Minibinder design against a Bacillota acetyltransferase

This site on a Bacillota acetyltransferase mixes greasy and aromatic side chains with amides and charges, spread over helices, strands and loops. A binder has to cover the nonpolar patches while giving partners to the polar groups it takes out of water. The structures below, and every gain, loss or lack of change, are computed estimates and not measurements.

Target sequence: MNFRKANANDINELALLFKNLQDMHSKNVTNIFNQNIDECVVNDYINNVILNENYNFYIVEDKKKIIGAIEVITIIEKDNPVLKNREYALIDKLVVDNNYRGYGIGNRLIEYAEKDLKSRGIKEIEIYVWEFNRGALNLYEKKGYKTICRRMTKSI

Starting binder, 87 residues: SAEREVRRFAAFFIMLDFDNPAAPMKVKRFLEQYQDELVEAVGESGNEVLKREALRILENAARQFRERGKNKIAADVEELIREVRRQ

Co-folded model of the target and the binder:
């Protein structure tokens, strides 16, 4: 297995993985996410953002197949009178190929991303994760991530 | 082309989770890269259908940010709306 940053040649494989992730969100949060998002929309999105310096796509490949990916966004908060100045990273998406789940690949992707971010001086990392994703929540908790806020909903 | 730029904006905002804490930064960087290309392409095309579609995408985005109190990024989107309307 080889861990690296993604490049433009990876767009089509990344789109397939992230389409599967999008479908999982759509199935679990039907009142918020539209169903049946076209793969071409995901492909166009990846193409729009993959070369942007604020986006970091870390991937793992096995025999030239991308089997996992993590999208991390660096954020600069400054000049807000309520908030401290911060430079931090946000894990926005994490996906592992279904046939490779249960082998610790998600953990290794997080470790790879954290190492690279730390080497660039990033000292804080946050995650945006949906509550239904119990496997990801358990993984992040084992890695030492702690909840700092909750978004909660109620039908009335 | 106007078709390409409208498709680019559609794909970006369709995939955007407006509730994600990173959404304002994502939009800020996207606009920095592509807003001038959209304005130029719509203006050169003269295609009123594509112009209306661009406006629909942007007006929805601005509204969604306003509803969430993200007023600075909403204002940036609204300025782009005004520029597109002038075309």
């Amino acid at each position: 297995m080889n861990f690296r940053k993604a490049n433009a040649n990876d767009i089509n494989e990344l789109a397939l993985l992230f389409k599967n992730l999008q479908d999982m969100h759509s199935k679990n949060v039907t009142n918020i996410f539209n169903q049946n998002i076209d793969e071409c929309v995901v492909n166009d999105y990846i193409n729009n953002v993959i070369l942007n310096e604020n986006y970091n796509f870390y991937i793992v490949e096995d025999k030239k197949k991308i089997i996992g990916a993590i999208e991390v966004i660096t954020i600069i908060e400054k000049d807000n009178p309520v908030l401290k100045n911060r430079e931090y990273a946000l894990i926005d998406k994490l996906v592992v190929d279904n046939n490779y789940r249960g082998y610790g690949i998600g953990n290794r992707l997080i470790e790879y991303a954290e190492k690279d971010l730390k080497s660039r001086g990033i000292k804080e990392i946050e995650i945006y994760v949906w509550e239904f994703n119990r496997g990801a929540l358990n993984l992040y908790e084992k890695k030492g991530y702690k909840t700092i806020c909750r978004r909660m909903t109620k039908s009335i | 082309s106007a078709e390409r730029e409208v498709r680019r904006f559609a794909a970006f905002f369709i995939m955007l989770d407006f509730d994600n804490p990173a959404a304002p930064m994502k939009v800020k960087r996207f606009l920095e890269q592509y807003q001038d290309e959209l304005v130029e392409a719509v203006g050169e095309s003269g295609n009123e259908v594509l112009k209306r579609e661009a406006l629909r995408i942007l007006e929805n985005a601005a509204r969604q940010f306003r509803e969430r109190g993200k007023n600075k990024i909403a204002a940036d989107v609204e300025e782009l709306i005004r520029e597109v309307r002038r075309q």

The binder meets the target with its first two helices and the loop between them. Each design makes replacements in the parent sequence, the best binder so far, and is compared with it.

A11L with P21D is disfavored by the calculation. In the parent, A11 of helix 1 rests against target D44, and P21 in the loop lies on target Y128. The variant has no reliable pose, so crowding by leucine and an unwelcome charge beside the aromatic ring are only guesses.

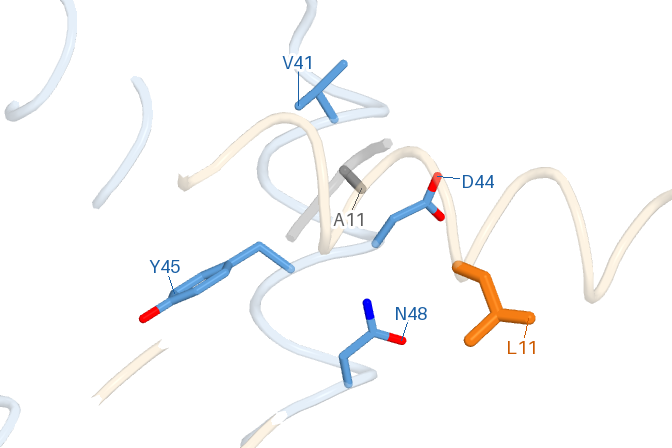
A11L, overlaid on the parent's pose, near target V41, D44, Y45 and N48, with the old side chain gray, the new one orange and target residues blue. Throughout, dashed lines are the polar contacts of just the one model drawn; the text counts only contacts that most of the models share.

With N20F, computed binding goes down. Loop residue N20 hydrogen bonds to target D92 and touches Y128. Phenylalanine cannot donate that bond, a plausible cost, although the variant's placement is too uncertain to confirm it.

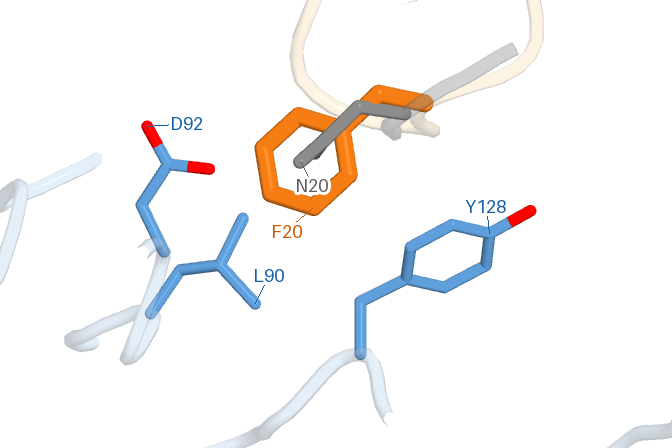
N20F beside target L90, D92 and Y128.

R29Y makes the binder much more likely to bind, by the model. On helix 2, arginine reaches only target N54, which it touches and hydrogen bonds. Tyrosine lies against N54, Y55, I73 and T74 and hydrogen bonds to the T74 backbone. Its ring probably suits this strand surface by covering nonpolar atoms while holding a hydroxyl out to the main chain. This design becomes the parent sequence.

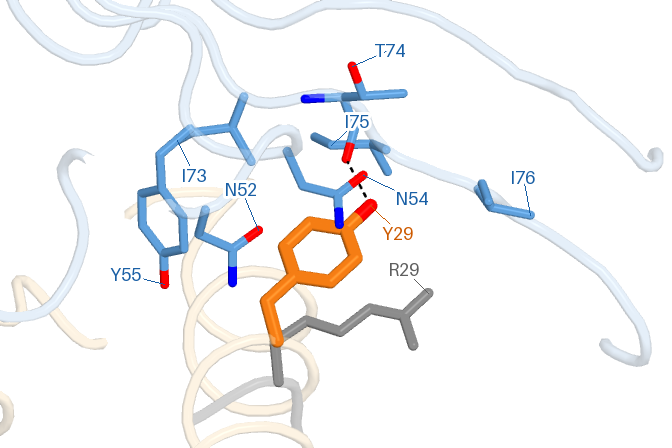
R29Y with target N54, Y55, I73 and T74.

Y29V is predicted to be severely damaging. Valine only grazes target N52 and N54, giving up the strand packing and the backbone bond, and binder F12 loses touch with target V49. Nonpolar character without reach appears insufficient.

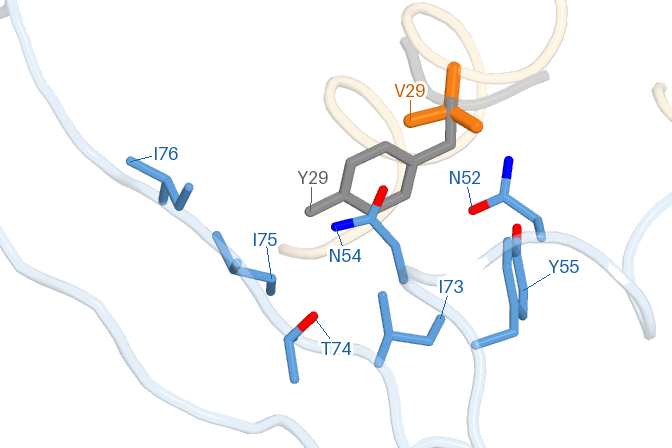
Y29V near target N52, N54, Y55 and T74.

R8N together with Y29R sends computed binding sharply down. The pair removes the tyrosine and shortens R8, which in the parent lies against target N48 and hydrogen bonds to it. No dependable pose emerges. Undoing R29Y probably explains much of the drop, but R8N may add to it.

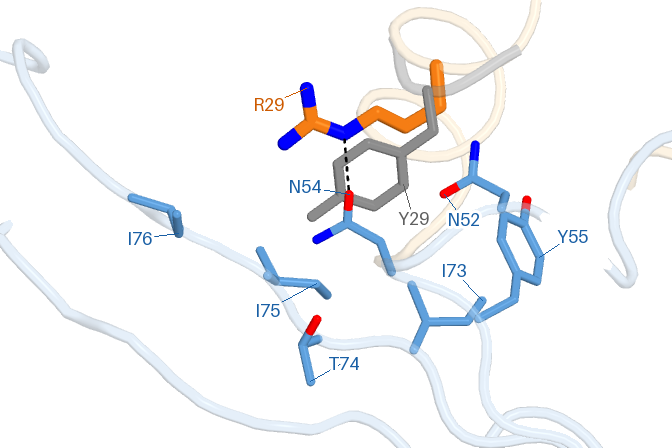
Y29R with target N54, Y55, I73 and T74.

The calculation disfavors R7N with R8A. In helix 1, position 7 loses its salt bridge to target D44, and alanine at 8 keeps only the backbone hydrogen bond with target N48. Binder A11 gains contact with target V41, which apparently does not offset the lost polar pairings. Either replacement could be responsible.

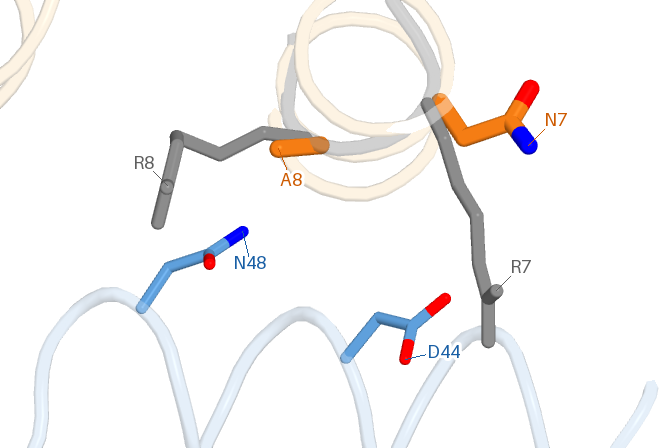
R7N and R8A facing target D44 and N48.

F12M is predicted to be tolerated, with no clear gain, so the parent stays. Phenylalanine in helix 1 touches target Y45 and V49, and methionine keeps only Y45. A flexible nonpolar chain seems an adequate substitute, and the V49 contact looks dispensable.

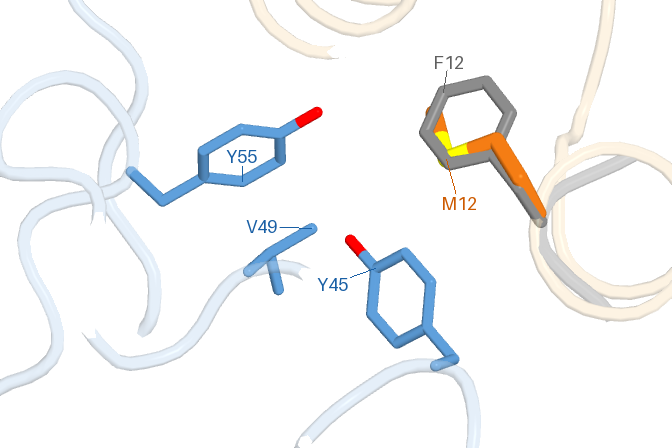
F12M beside target Y45, V49 and Y55.

Combining Y29H and F30I leaves the binder far less likely to bind, by the model. Isoleucine, on helix 2, still touches target N48. Histidine contacts target N52 and hydrogen bonds to N54, but misses Y55, I73 and T74. The binder also loses the links from F12 to target V49, K26 to target E71 and Q33 to target N52. The smaller ring at 29 is the likelier cause, though it is not tested alone.

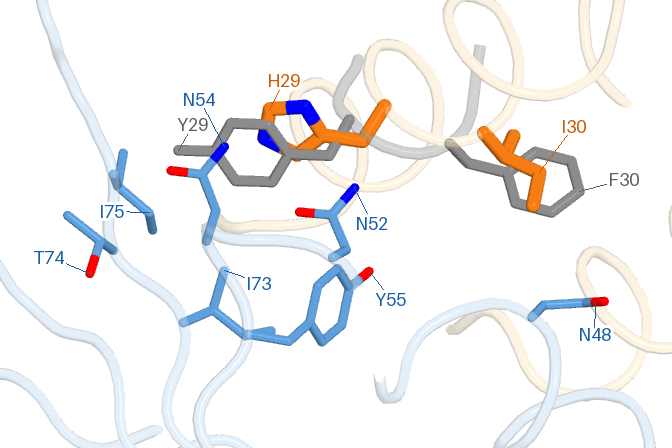
Y29H and F30I with target N48, N52, N54 and Y55.

For F12I with F30M, computed binding falls. Isoleucine keeps target Y45 but not V49, and methionine at 30 no longer holds against target N48. Since F12M gives up V49 harmlessly, the cost may come from isoleucine's branched shape or from position 30.

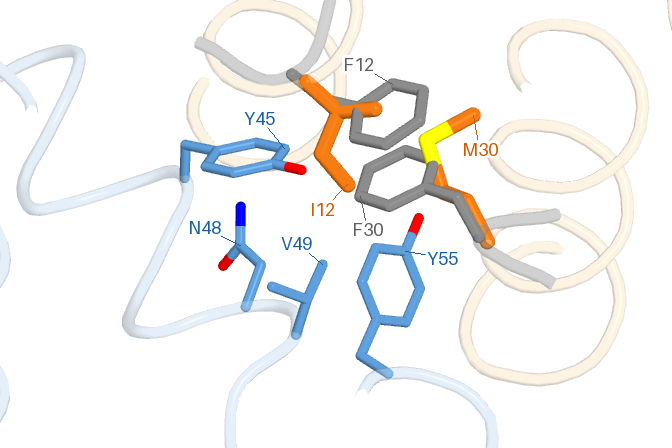
F12I and F30M near target Y45, N48 and V49.

R8Q with N20H leaves computed binding about level and is not carried forward. Glutamine reproduces arginine's contacts with target N48, while histidine keeps the hydrogen bond to target D92 and the contact with Y128. Other contacts shift both ways: binder D17, for example, gains a salt bridge to target R151, and binder K26 loses its bond to target Y45. Preserved hydrogen bonding may explain the tolerance, as histidine can donate to D92 where phenylalanine cannot.

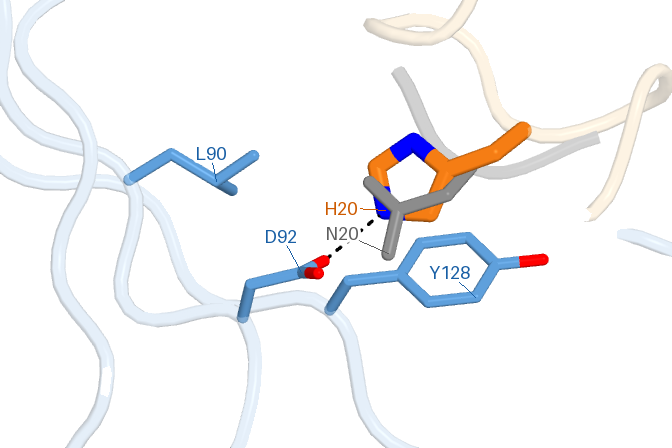
N20H beside target L90, D92 and Y128.

K26L is predicted to be damaging. From helix 2, the parent's lysine forms salt bridges with target E71 and D92, hydrogen bonds with Y45 and Y55, and lies along Y55 and I73. Leucine retains only I73. It removes a positive charge near target K93, but leaving the acids unpaired probably costs more.

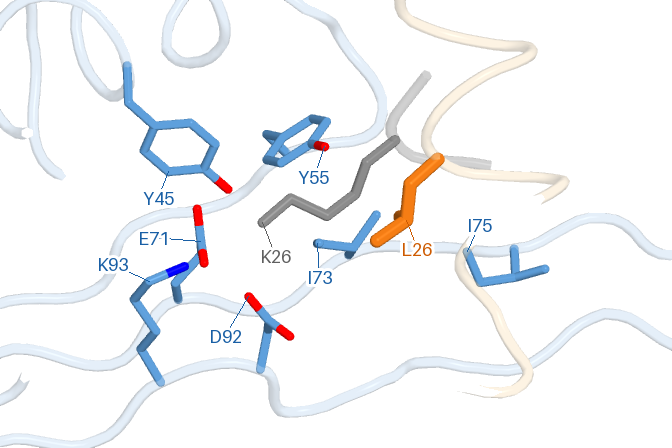
K26L among target Y45, E71, I73, D92 and K93.

The pair M25Q and Y29D is disfavored by the calculation. On helix 2, methionine touches target I75 and I76, whereas glutamine keeps I75 and hydrogen bonds to the I76 backbone. Aspartate at 29 reaches only target N54, and binder Q33 loses its bond to target N52. Losing the tyrosine's coverage is a likely cause, though the replacements are not separated.

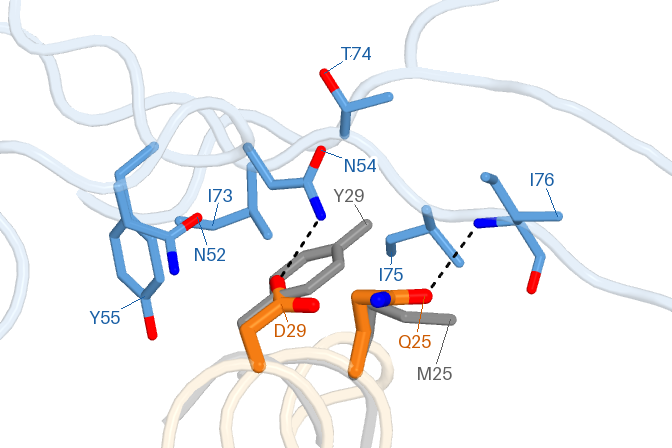
M25Q and Y29D with target N54, T74, I75 and I76.

With V27I and F30L, the binder is less likely to bind, by the model. Position 27 of helix 2 has no stable contact with the target before or after, and leucine at 30 gives up target N48. That loss may matter, as may altered packing within the binder.

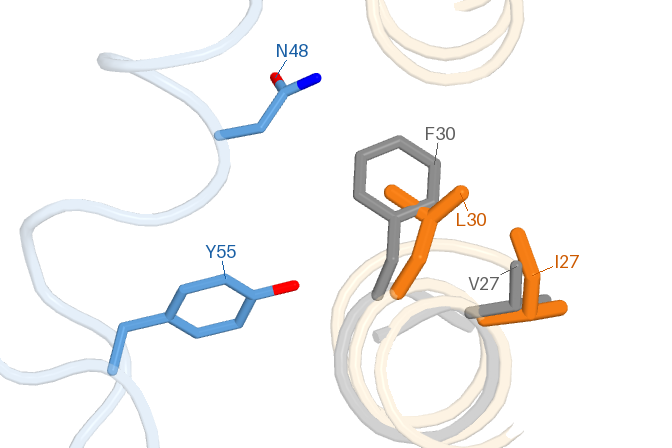
V27I and F30L near target N48 and Y55.

K26R lowers computed binding. Arginine keeps the salt bridges to target E71 and D92, hydrogen bonds to Y45 and Y55, and remains near K93, so the contacts do not explain the drop. Its broader guanidinium group may fit less well than lysine's compact amine.

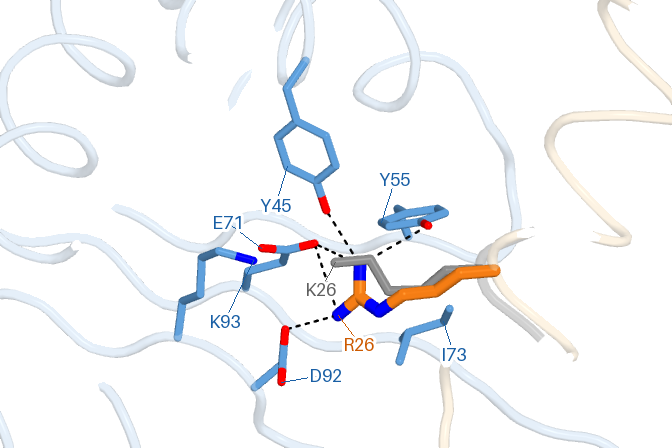
K26R among target Y45, Y55, E71, D92 and K93.

The calculation strongly disfavors F12W. Tryptophan keeps target Y45 but trades V49 for N48. Binder R8 and F30 lose their packing against N48, and K26 loses its salt bridge to target E71, while binder R4 and R8 pick up target D44. The larger ring may be pushing its neighbors out of place.

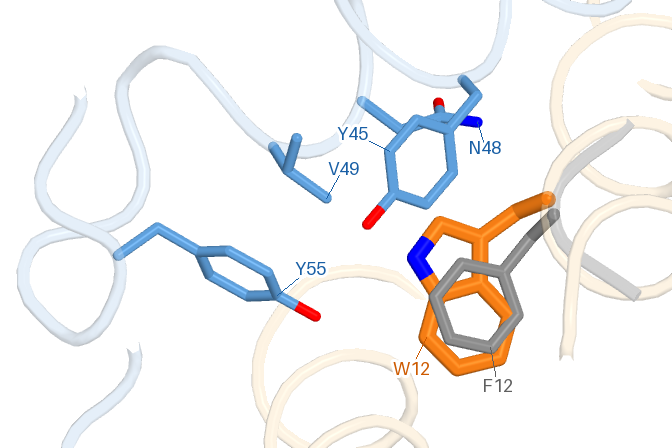
F12W beside target Y45, N48 and V49.

Computed binding goes down for R8S with K26I. Serine still hydrogen bonds to target N48 but no longer packs against it. Isoleucine, like leucine, keeps only target I73, and new contacts from binder Y29 to target I75 and I76 do not rescue the design. The resemblance to K26L suggests that losing lysine is at least part of the cost.

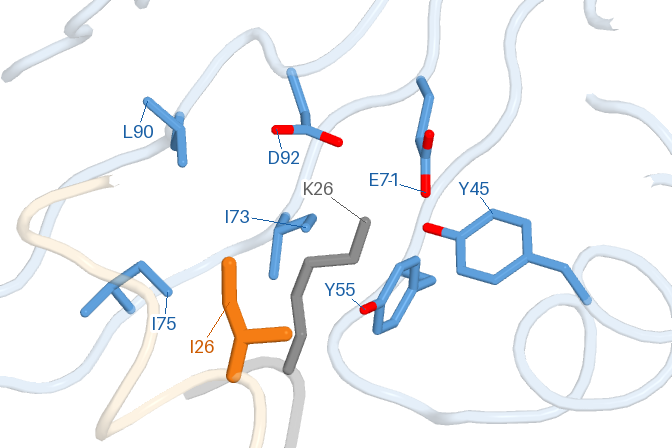
K26I among target Y45, E71, I73 and D92.

P24A with M25Q is predicted to be advantageous, and both replacements are kept. Position 24 makes no lasting target contact as either residue, though alanine may change how helix 2 begins. Glutamine again lies on target I75 and trades packing on I76 for a hydrogen bond to its backbone, a natural partner for an amide. Binder R4 gains a salt bridge to target D44 and R8 settles against D44 and N47, while R8 and F30 stop packing on N48. Neither replacement can be credited alone.

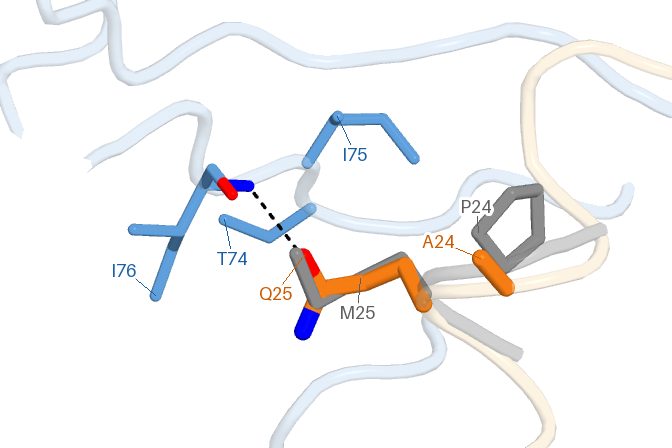
P24A and M25Q with target T74, I75 and I76.

The best design overall carries P24A, M25Q and R29Y. It has a confidently modelled interface and is predicted to be far more likely to bind than the starting sequence.

Final binder: SAEREVRRFAAFFIMLDFDNPAAAQKVKYFLEQYQDELVEAVGESGNEVLKREALRILENAARQFRERGKNKIAADVEELIREVRRQ

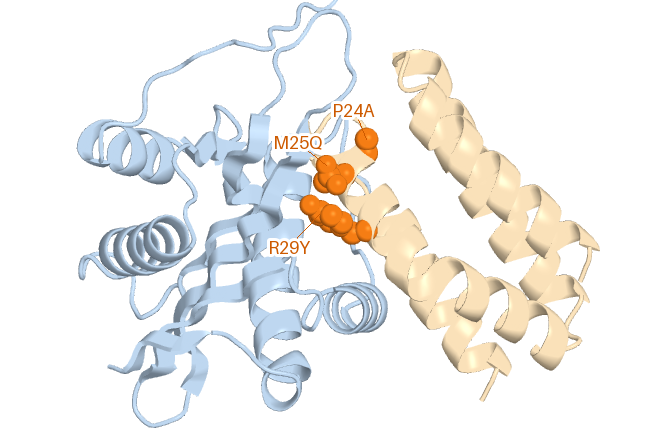
The final complex, with the target pale blue, the binder pale orange and side chains that differ from the start as orange spheres.

On the target's strands, the predictions favor tyrosine at binder position 29, covering Y55 and I73 and bonding to the T74 backbone. They favor lysine at 26, paired with target E71 and D92, and, as a combination, alanine at 24 and glutamine at 25 by the I76 backbone. Against the target's helix, they favor phenylalanine or methionine at 12 on Y45, and a long polar side chain at 8, arginine or glutamine, bonding to N48. Binder A11, I14 and M15 cover target V41 throughout the final model, although their individual worth is not isolated. In the loop, position 20 appears to need a hydrogen bond donor for target D92, while D19 pairs with target R151 and P21 lies on Y128.

The predictions argue against giving up tyrosine at 29, against aliphatic residues or even arginine at 26, and against tryptophan at 12 or phenylalanine at 20. Designs that replace F30 or put a short side chain at 8 are also disfavored, though always alongside another replacement.